A phenylalanine on a helix of the target, the Stage 0 sporulation protein A homolog from Eubacteriales, marked the site studied here. Leucine and isoleucine joined it in a nonpolar patch with charged edges.

Target sequence: MLGARIVIADADAGYRKSLKEKLIHAGYFVAGEVSDGRSALKVIFQTEPDLVIMDTRLPGSGGMEIIRIIEEHRVAPVILLTASHEQELLEEAKDSWIFACLVKPVSDAQLFLAVEIAIANFRKFIKLEEENRRLKKALEERKLVEKAKGLVMEARGLSEKEAYKFLQKLSMDNCISLARVAKRVISYYEKKV

Starting minibinder, 86 residues: SSLRAKRRLLREMEALEASGRVTAASAREAARRVIRLMPQNKHLYQWLLRSGLSPADIHSLLIHILDLQDRRTAADDTDDDLDDDD

Co-folded model of the target and the binder:
């Protein structure tokens, strides 16, 4: 992911500078830097990065709360950096939006591999989530059309084919989708009950 | 109506920001409206209440969130603009 835009969230200015230099040397862009949780969400949402690298000890972060907000809005994948293995942190990370958790000191090889995997997996996840949403919408629209067709068949004495053609004509004549026609037809006939 | 309500809120918030009239009350009300309109908002509201961010920063953050949501919704479903009409 050359040219990937990364936000670094770490209160240790020396370590943050070192990490930035490693990432720039590897061909990444550092889109933002924060030293505390108060500014972290603002910078992350303003920059919309490809990845967030966050220290577990970020002041004002509310522990995992920032990560849950990033998850809710699907802004970016998160890699955690920690000074030591902590069992409580590991348990929290299992149920959250953490794409990797690395223990300092992190070798360049470990860092860049985790970065590439996190970005790739996030993009794949978002694509699948979008496809799932579109399929669910298509299914719901088909259910609406079938319901509208049944109502038209009953109300107007039409065959299934004739009722479907009736809905298609309304769609074409009014320049709106078949699902939109179906919604209007359902609303019309259910009000008359 | 959800999409229209989100866009109306975004426009109102942008107007307040441009006029310099953002207050603690207006930012809090904006947060409540954003949370009501967006399905996954509980952690955002709780964090905002504890954050210590200025009213202007809260307001700016909420604008970015609404704008992100609007861009993603527009990419997925252009017909929703018609559904949100009266």
């Amino acid at each position: 992911m050359l040219g990937a835009r990364i936000v670094i969230a770490d209160a240790d200015a020396g370590y943050r500078k070192s990490l930035k230099e490693k990432l720039i040397h590897a061909g990444y862009f550092v889109a933002g830097e924060v030293s505390d949780g108060r500014s972290a969400l603002k910078v992350i949402f303003q920059t919309e990065p490809d990845l967030v690298i966050m220290d577990t000890r970020l002041p004002g972060s509310g522990g995992m709360e920032i990560i849950r907000i990033i998850e809710e809005h699907r802004v970016a994948p998160v890699i955690l950096l920690t000074a030591s293995h902590e069992q409580e942190l590991l348990e929290e990370a299992k149920d959250s939006w953490i794409f990797a958790c690395l223990v300092k000191p992190v070798s360049d090889a470990q860092l860049f591999l985790a970065v590439e995997i996190a970005i790739a997996n996030f993009r794949k996840f978002i694509k699948l989530e979008e496809e799932n949403r579109r399929l669910k919408k298509a299914l719901e629209e088909r259910k609406l059309v079938e319901k509208a067709k049944g109502l038209v068949m009953e109300a107007r004495g039409l065959s299934e084919k004739e009722a479907y053609k009736f809905l298609q004509k309304l769609s074409m004549d009014n320049c709106i989708s078949l699902a939109r026609v179906a919604k209007r037809v359902i609303s019309y006939y259910e009000k008359k009950v | 109506s959800s999409l229209r309500a989100k866009r109306r809120l975004l426009r109102e918030m942008e107007a307040l920001e441009a006029s310099g009239r953002v207050t603690a009350a207006s930012a809090r009300e904006a947060a409540r409206r954003v949370i009501r309109l967006m399905p996954q908002n509980k952690h955002l509201y709780q964090w905002l209440l504890r954050s210590g961010l200025s009213p202007a920063d809260i307001h700016s953050l909420l604008i970015h969130i609404l704008d992100l949501q609007d861009r993603r919704t527009a990419a997925d479903d252009t017909d929703d603009d018609l559904d949100d009409d009266d």

All structures were modeled, and every effect on binding was a prediction rather than a measurement.

Initially, binder helix 4 laid L61, H64, I65 and L68 against that phenylalanine, F45. From helix 3, H43, L44 and W47 covered target I69 and its neighbors, while an acidic tail reached target K137 and R180.

## Mutant 1: H64T

H64T was predicted to be tolerated, and the starting design remained the current lead. Threonine in helix 4 met target F45 and Q46 just as histidine had, suggesting that this contact did not require a ring. Target K42 exchanged a salt bridge with binder D57 for a hydrogen bond with binder S60.

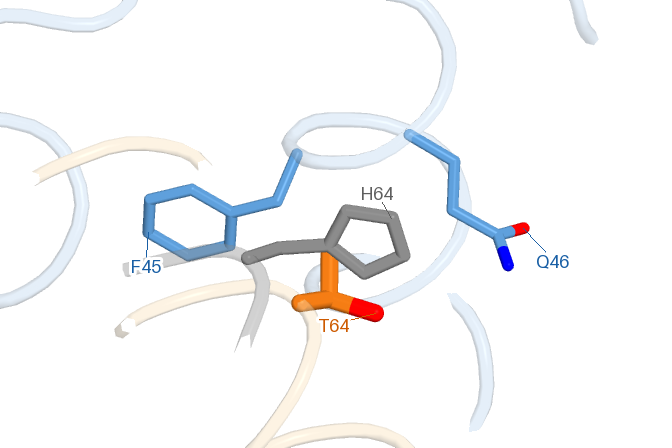
H64T beside target F45 and Q46, with the old side chain gray, the new one orange and target residues blue. Throughout, dashed lines are the polar contacts of just the one model drawn; a bond that most other predictions lack is treated as absent in the text.

## Mutant 2: S51Q

With S51Q, computed binding went up, and the mutant became the current lead. Serine in helix 3 had only grazed target R38. Glutamine lay against it and formed a hydrogen bond involving the backbone, so its greater reach probably helped. Binder H43 also gained contacts with target E65 and I69.

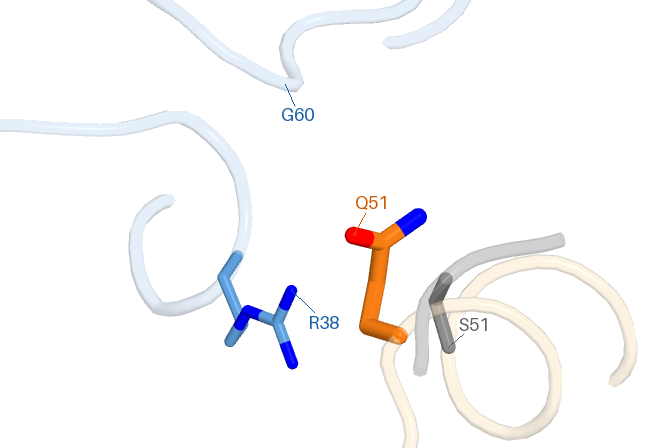
S51Q with target R38 and G60.

## Mutant 3: W47F+D76V

W47F+D76V left computed binding about level and was not retained. Phenylalanine kept tryptophan's contacts, including target L41, I66 and I69, so a smaller aromatic ring apparently sufficed. Valine in helix 4 gave up aspartate's salt bridges to target R133 and R134. Opposing effects of the two substitutions could not be excluded.

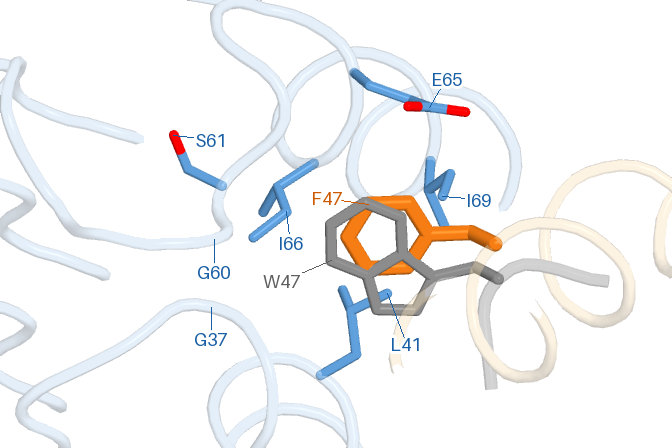
W47F among target L41, E65, I66 and I69.

## Mutant 4: L61T+T73D

The helix 4 pair L61T+T73D gave a better predicted binder and was carried forward. Leucine had rested on target K42 and F45, whereas threonine merely brushed K42. Position 73 had no lasting partner before or after. These contacts did not explain the gain.

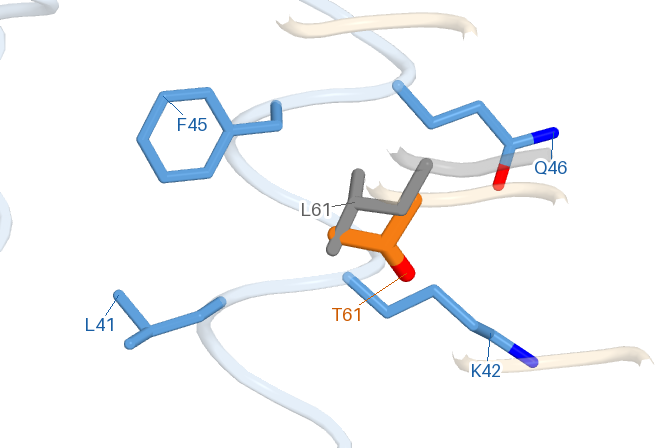
L61T with target L41, K42, F45 and Q46.

## Mutant 5: G52Y+L68H

G52Y+L68H was predicted to be severely damaging, and the complex could not be modeled reliably. In the current lead, loop residue G52 sat at the fringe of target R38, and helix 4 residue L68 at the fringe of target E48. Tyrosine may have strained a turn suited to glycine, or histidine may have been too polar for its surroundings, but neither was tested alone.

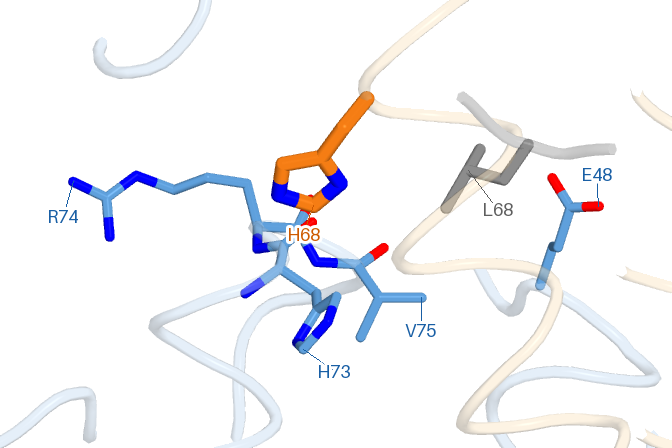
L68H, overlaid on the earlier design's pose, with target E48, H73, R74 and V75.

## Mutant 6: D76V+D77A

Computed binding went up with D76V+D77A, and both substitutions joined the current lead. Position 76 traded a salt bridge to target R133 for packing against target E130, while the loop aspartate at 77 had no stable partner to lose. Binder D73 now paired with R133, and binder T78 hydrogen-bonded to target K137. That replacement salt bridge may explain the contrast with mutant 3, which lacked D73, although the accompanying substitution also differed.

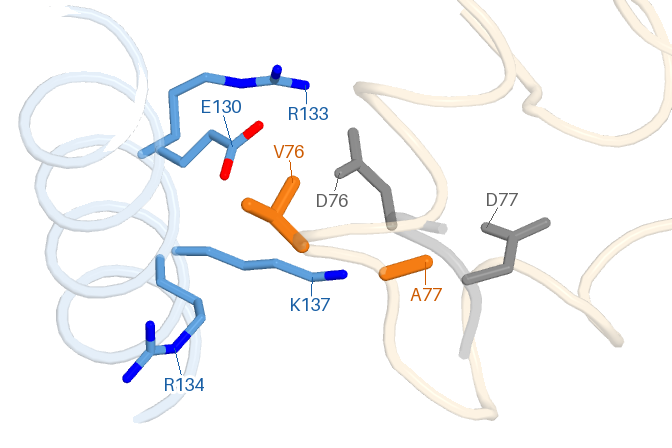
D76V+D77A with target E130, R133, R134 and K137.

## Mutant 7: R72W+A75E

R72W+A75E made a far poorer predicted binder. Arginine in helix 4 had hydrogen-bonded to the backbone of target H73 and R74. Tryptophan lost those bonds and leaned on target I126, E129, E130 and R133, while the new glutamate brought negative charge close to E130. Lost anchoring and repulsion were both plausible causes.

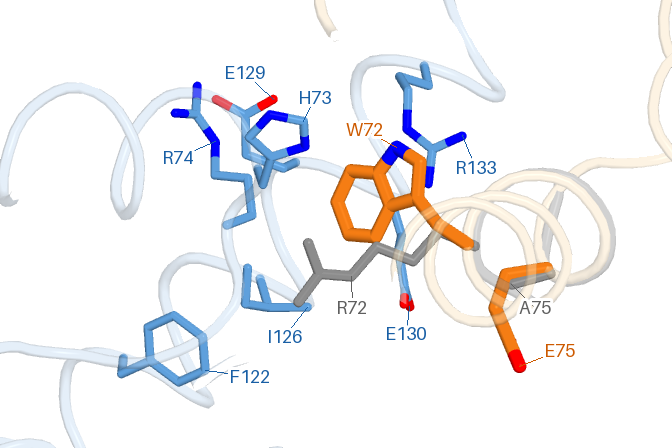
R72W+A75E with target H73, R74, I126, E130 and R133.

## Mutant 8: N41M+D81S

For N41M+D81S, computed binding went down sharply. Methionine in helix 3 kept little of asparagine's contact with target H73. In the tail, serine could not reproduce aspartate's salt bridge to target K137, and the hydrogen bond from binder T78 to that lysine also disappeared. The loosened hold on K137 probably contributed.

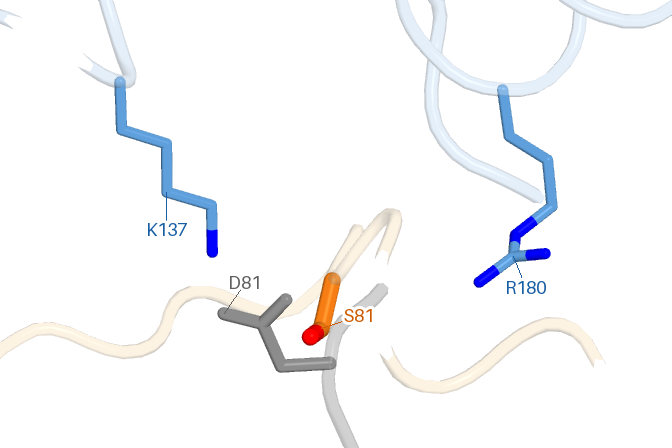
D81S with target K137 and R180.

## Mutant 9: R50K+D80N

R50K+D80N was predicted to be highly damaging. Lysine preserved the positive charge in helix 3 but not the salt bridge to target E65, perhaps because it lacked arginine's reach and forked tip. Asparagine in the tail lost aspartate's contacts with target S177 and R180, and the binder shifted on the target. Chemically similar side chains thus failed to make the same contacts.

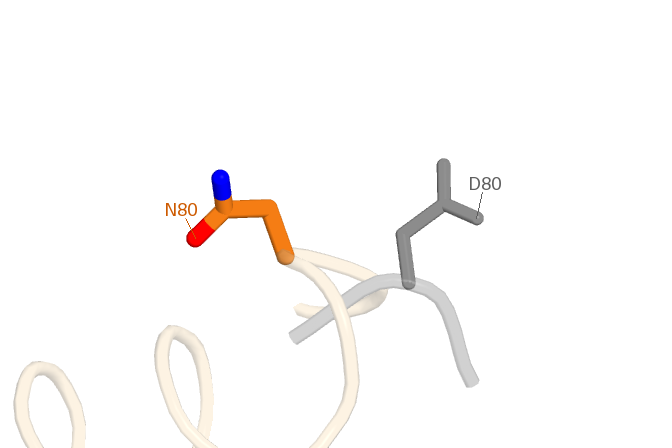
D80N, with the old binder overlaid on the new pose and no target residue near enough to draw.

## Mutant 10: D73E+V76A

The D73E+V76A mutant was a much poorer predicted binder. Glutamate, one methylene longer than aspartate, did not maintain the salt bridge to target R133, and alanine lost valine's packing against target E130. This end of helix 4 seemed sensitive to side-chain size even when charge was conserved.

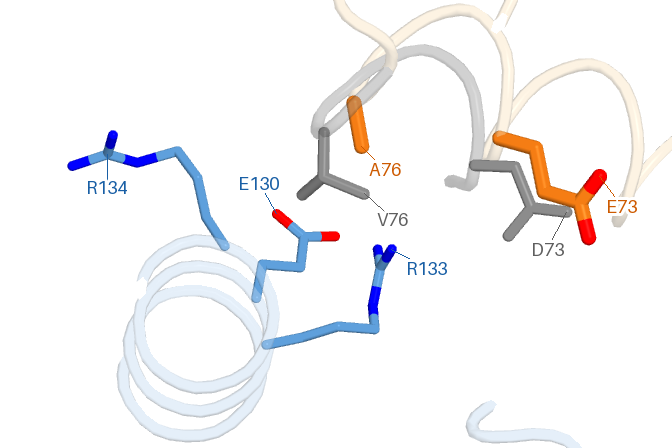
D73E+V76A with target E130, R133 and R134.

## Mutant 11: R50D+D73W

Computed binding went down steeply with R50D+D73W. The salt bridges from binder R50 to target E65 and from binder D73 to target R133 both vanished, and neither replacement found a regular partner. The result agreed with mutants 9 and 10, each of which had broken one of these bridges, though no mutant isolated either.

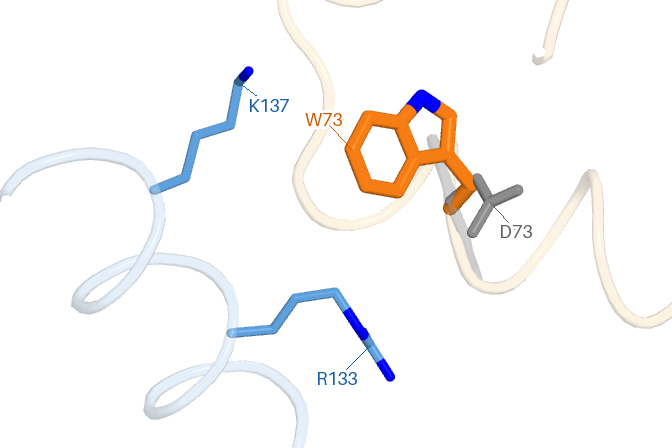
D73W with target R133 and K137.

## Mutant 12: N41A+D67K

N41A+D67K was predicted to be advantageous and became the current lead. Lysine in helix 4 made no persistent contact, but it replaced an aspartate close to target E48, plausibly relieving repulsion. Alanine largely withdrew from target H73, while binder Q40 gained a backbone hydrogen bond to that residue and binder D83 paired with target R180. Since asparagine's contact appeared dispensable here, the loss in mutant 8 more likely came from D81S or methionine's bulk.

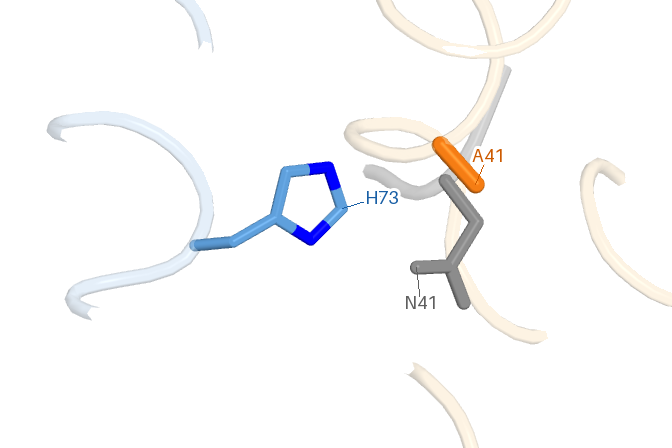
N41A beside target H73.

## Mutant 13: Q51R+L53Y

Q51R+L53Y yielded a poorer predicted binder. Arginine replaced glutamine's packing against target R38 with a backbone hydrogen bond. In the adjoining loop, tyrosine pressed against target R38 and K42, which leucine had scarcely reached, and hydrogen-bonded to the R38 backbone. Placing a positive charge near R38 may have outweighed these additions, but the contacts alone did not account for the decline.

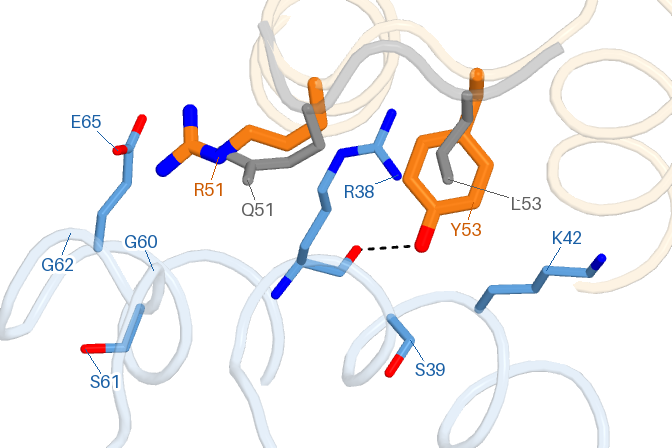
Q51R+L53Y with target R38, K42 and neighboring residues.

## Mutant 14: D86W

D86W was predicted to be tolerated, leaving the current lead in place. The terminal aspartate had skimmed target R180, whereas tryptophan settled against target R184. A contact at a presumably mobile chain end may have been worth little.

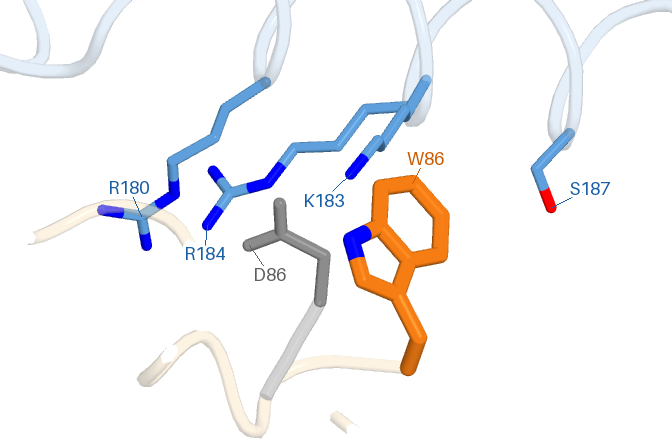
D86W with target R180, K183, R184 and S187.

## Mutant 15: S1P+D86N

Computed binding was essentially unchanged by S1P+D86N, and the pair was not kept. Neither serine nor proline at the binder's first position engaged the target, and asparagine gave up only a glancing contact with target R180. Both termini appeared to lie outside the working interface.

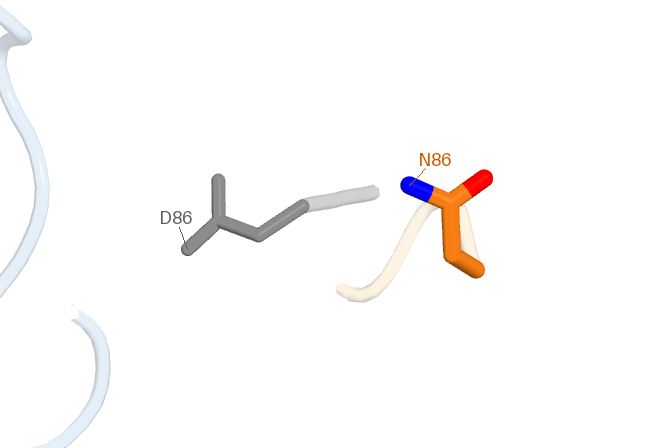
D86N, with the old binder superimposed on the new pose and no target residue within drawing distance.

## Mutant 16: D80Y+D83L

D80Y+D83L gave a comparable predicted binder and was not adopted. Both tail aspartates had formed salt bridges with target R180, although D80 also lay near the negative charge of target E141. Tyrosine instead met target L144, A179 and K183, leucine lay along R180, and binder T78 and D79 gained hydrogen bonds. These contacts may have offset the lost bridges. The tolerance also pointed toward R50K as the likelier cause of the loss in mutant 9, although asparagine at 80 had offered no such compensation.

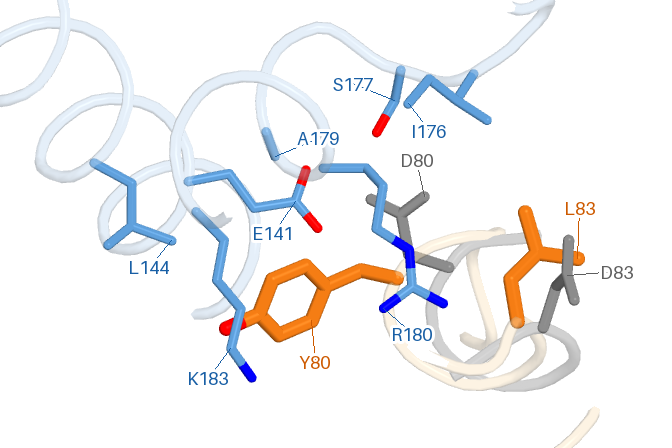
D80Y+D83L with target E141, L144, S177, A179, R180 and K183.

## The resulting design

The best design overall was mutant 12, carrying N41A+S51Q+L61T+D67K+T73D+D76V+D77A. It was a far better predicted binder than the start, and its interface was modeled with confidence.

Final sequence: SSLRAKRRLLREMEALEASGRVTAASAREAARRVIRLMPQAKHLYQWLLRQGLSPADIHSTLIHILKLQDRRDAAVATDDDLDDDD

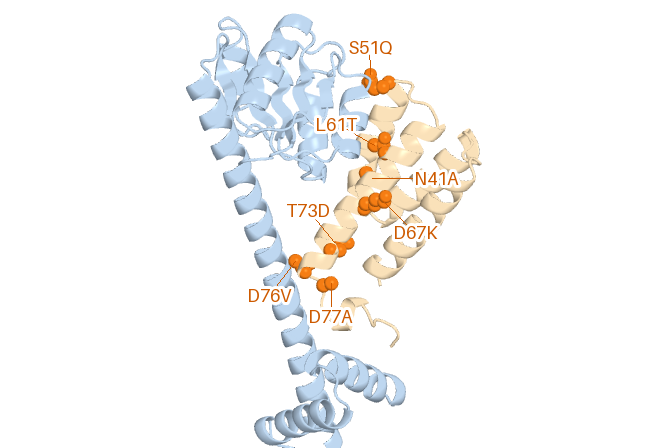
The final complex, with the target pale blue, the binder pale orange and side chains that differ from the start as orange spheres.

The predictions favored nonpolar cover for target L41, F45, I66 and I69, supplied chiefly by binder L44, I65 and an aromatic ring at 47. Threonine was accommodated alongside them at 61 and 64. At the edges, the preferred binder had glutamine at 51 against target R38, valine at 76 against target E130 and, judging from a joint substitution, a small residue at 41 and no acid at 67 near target E48.

The favored polar contacts were specific: binder R50 with target E65, binder R72 with the backbone of target R74, binder D73 with target R133, and binder D81 with target K137. Every mutant that replaced one of these residues once its contact had formed was a far poorer predicted binder, though each carried two substitutions. The binder's termini and positions 80 and 83 were more permissive. The predictions argued against disturbing those polar anchors, even with a side chain of the same charge, against adding like charges beside target E130 or R38, and against combining a bulky residue at binder 52 with histidine at 68.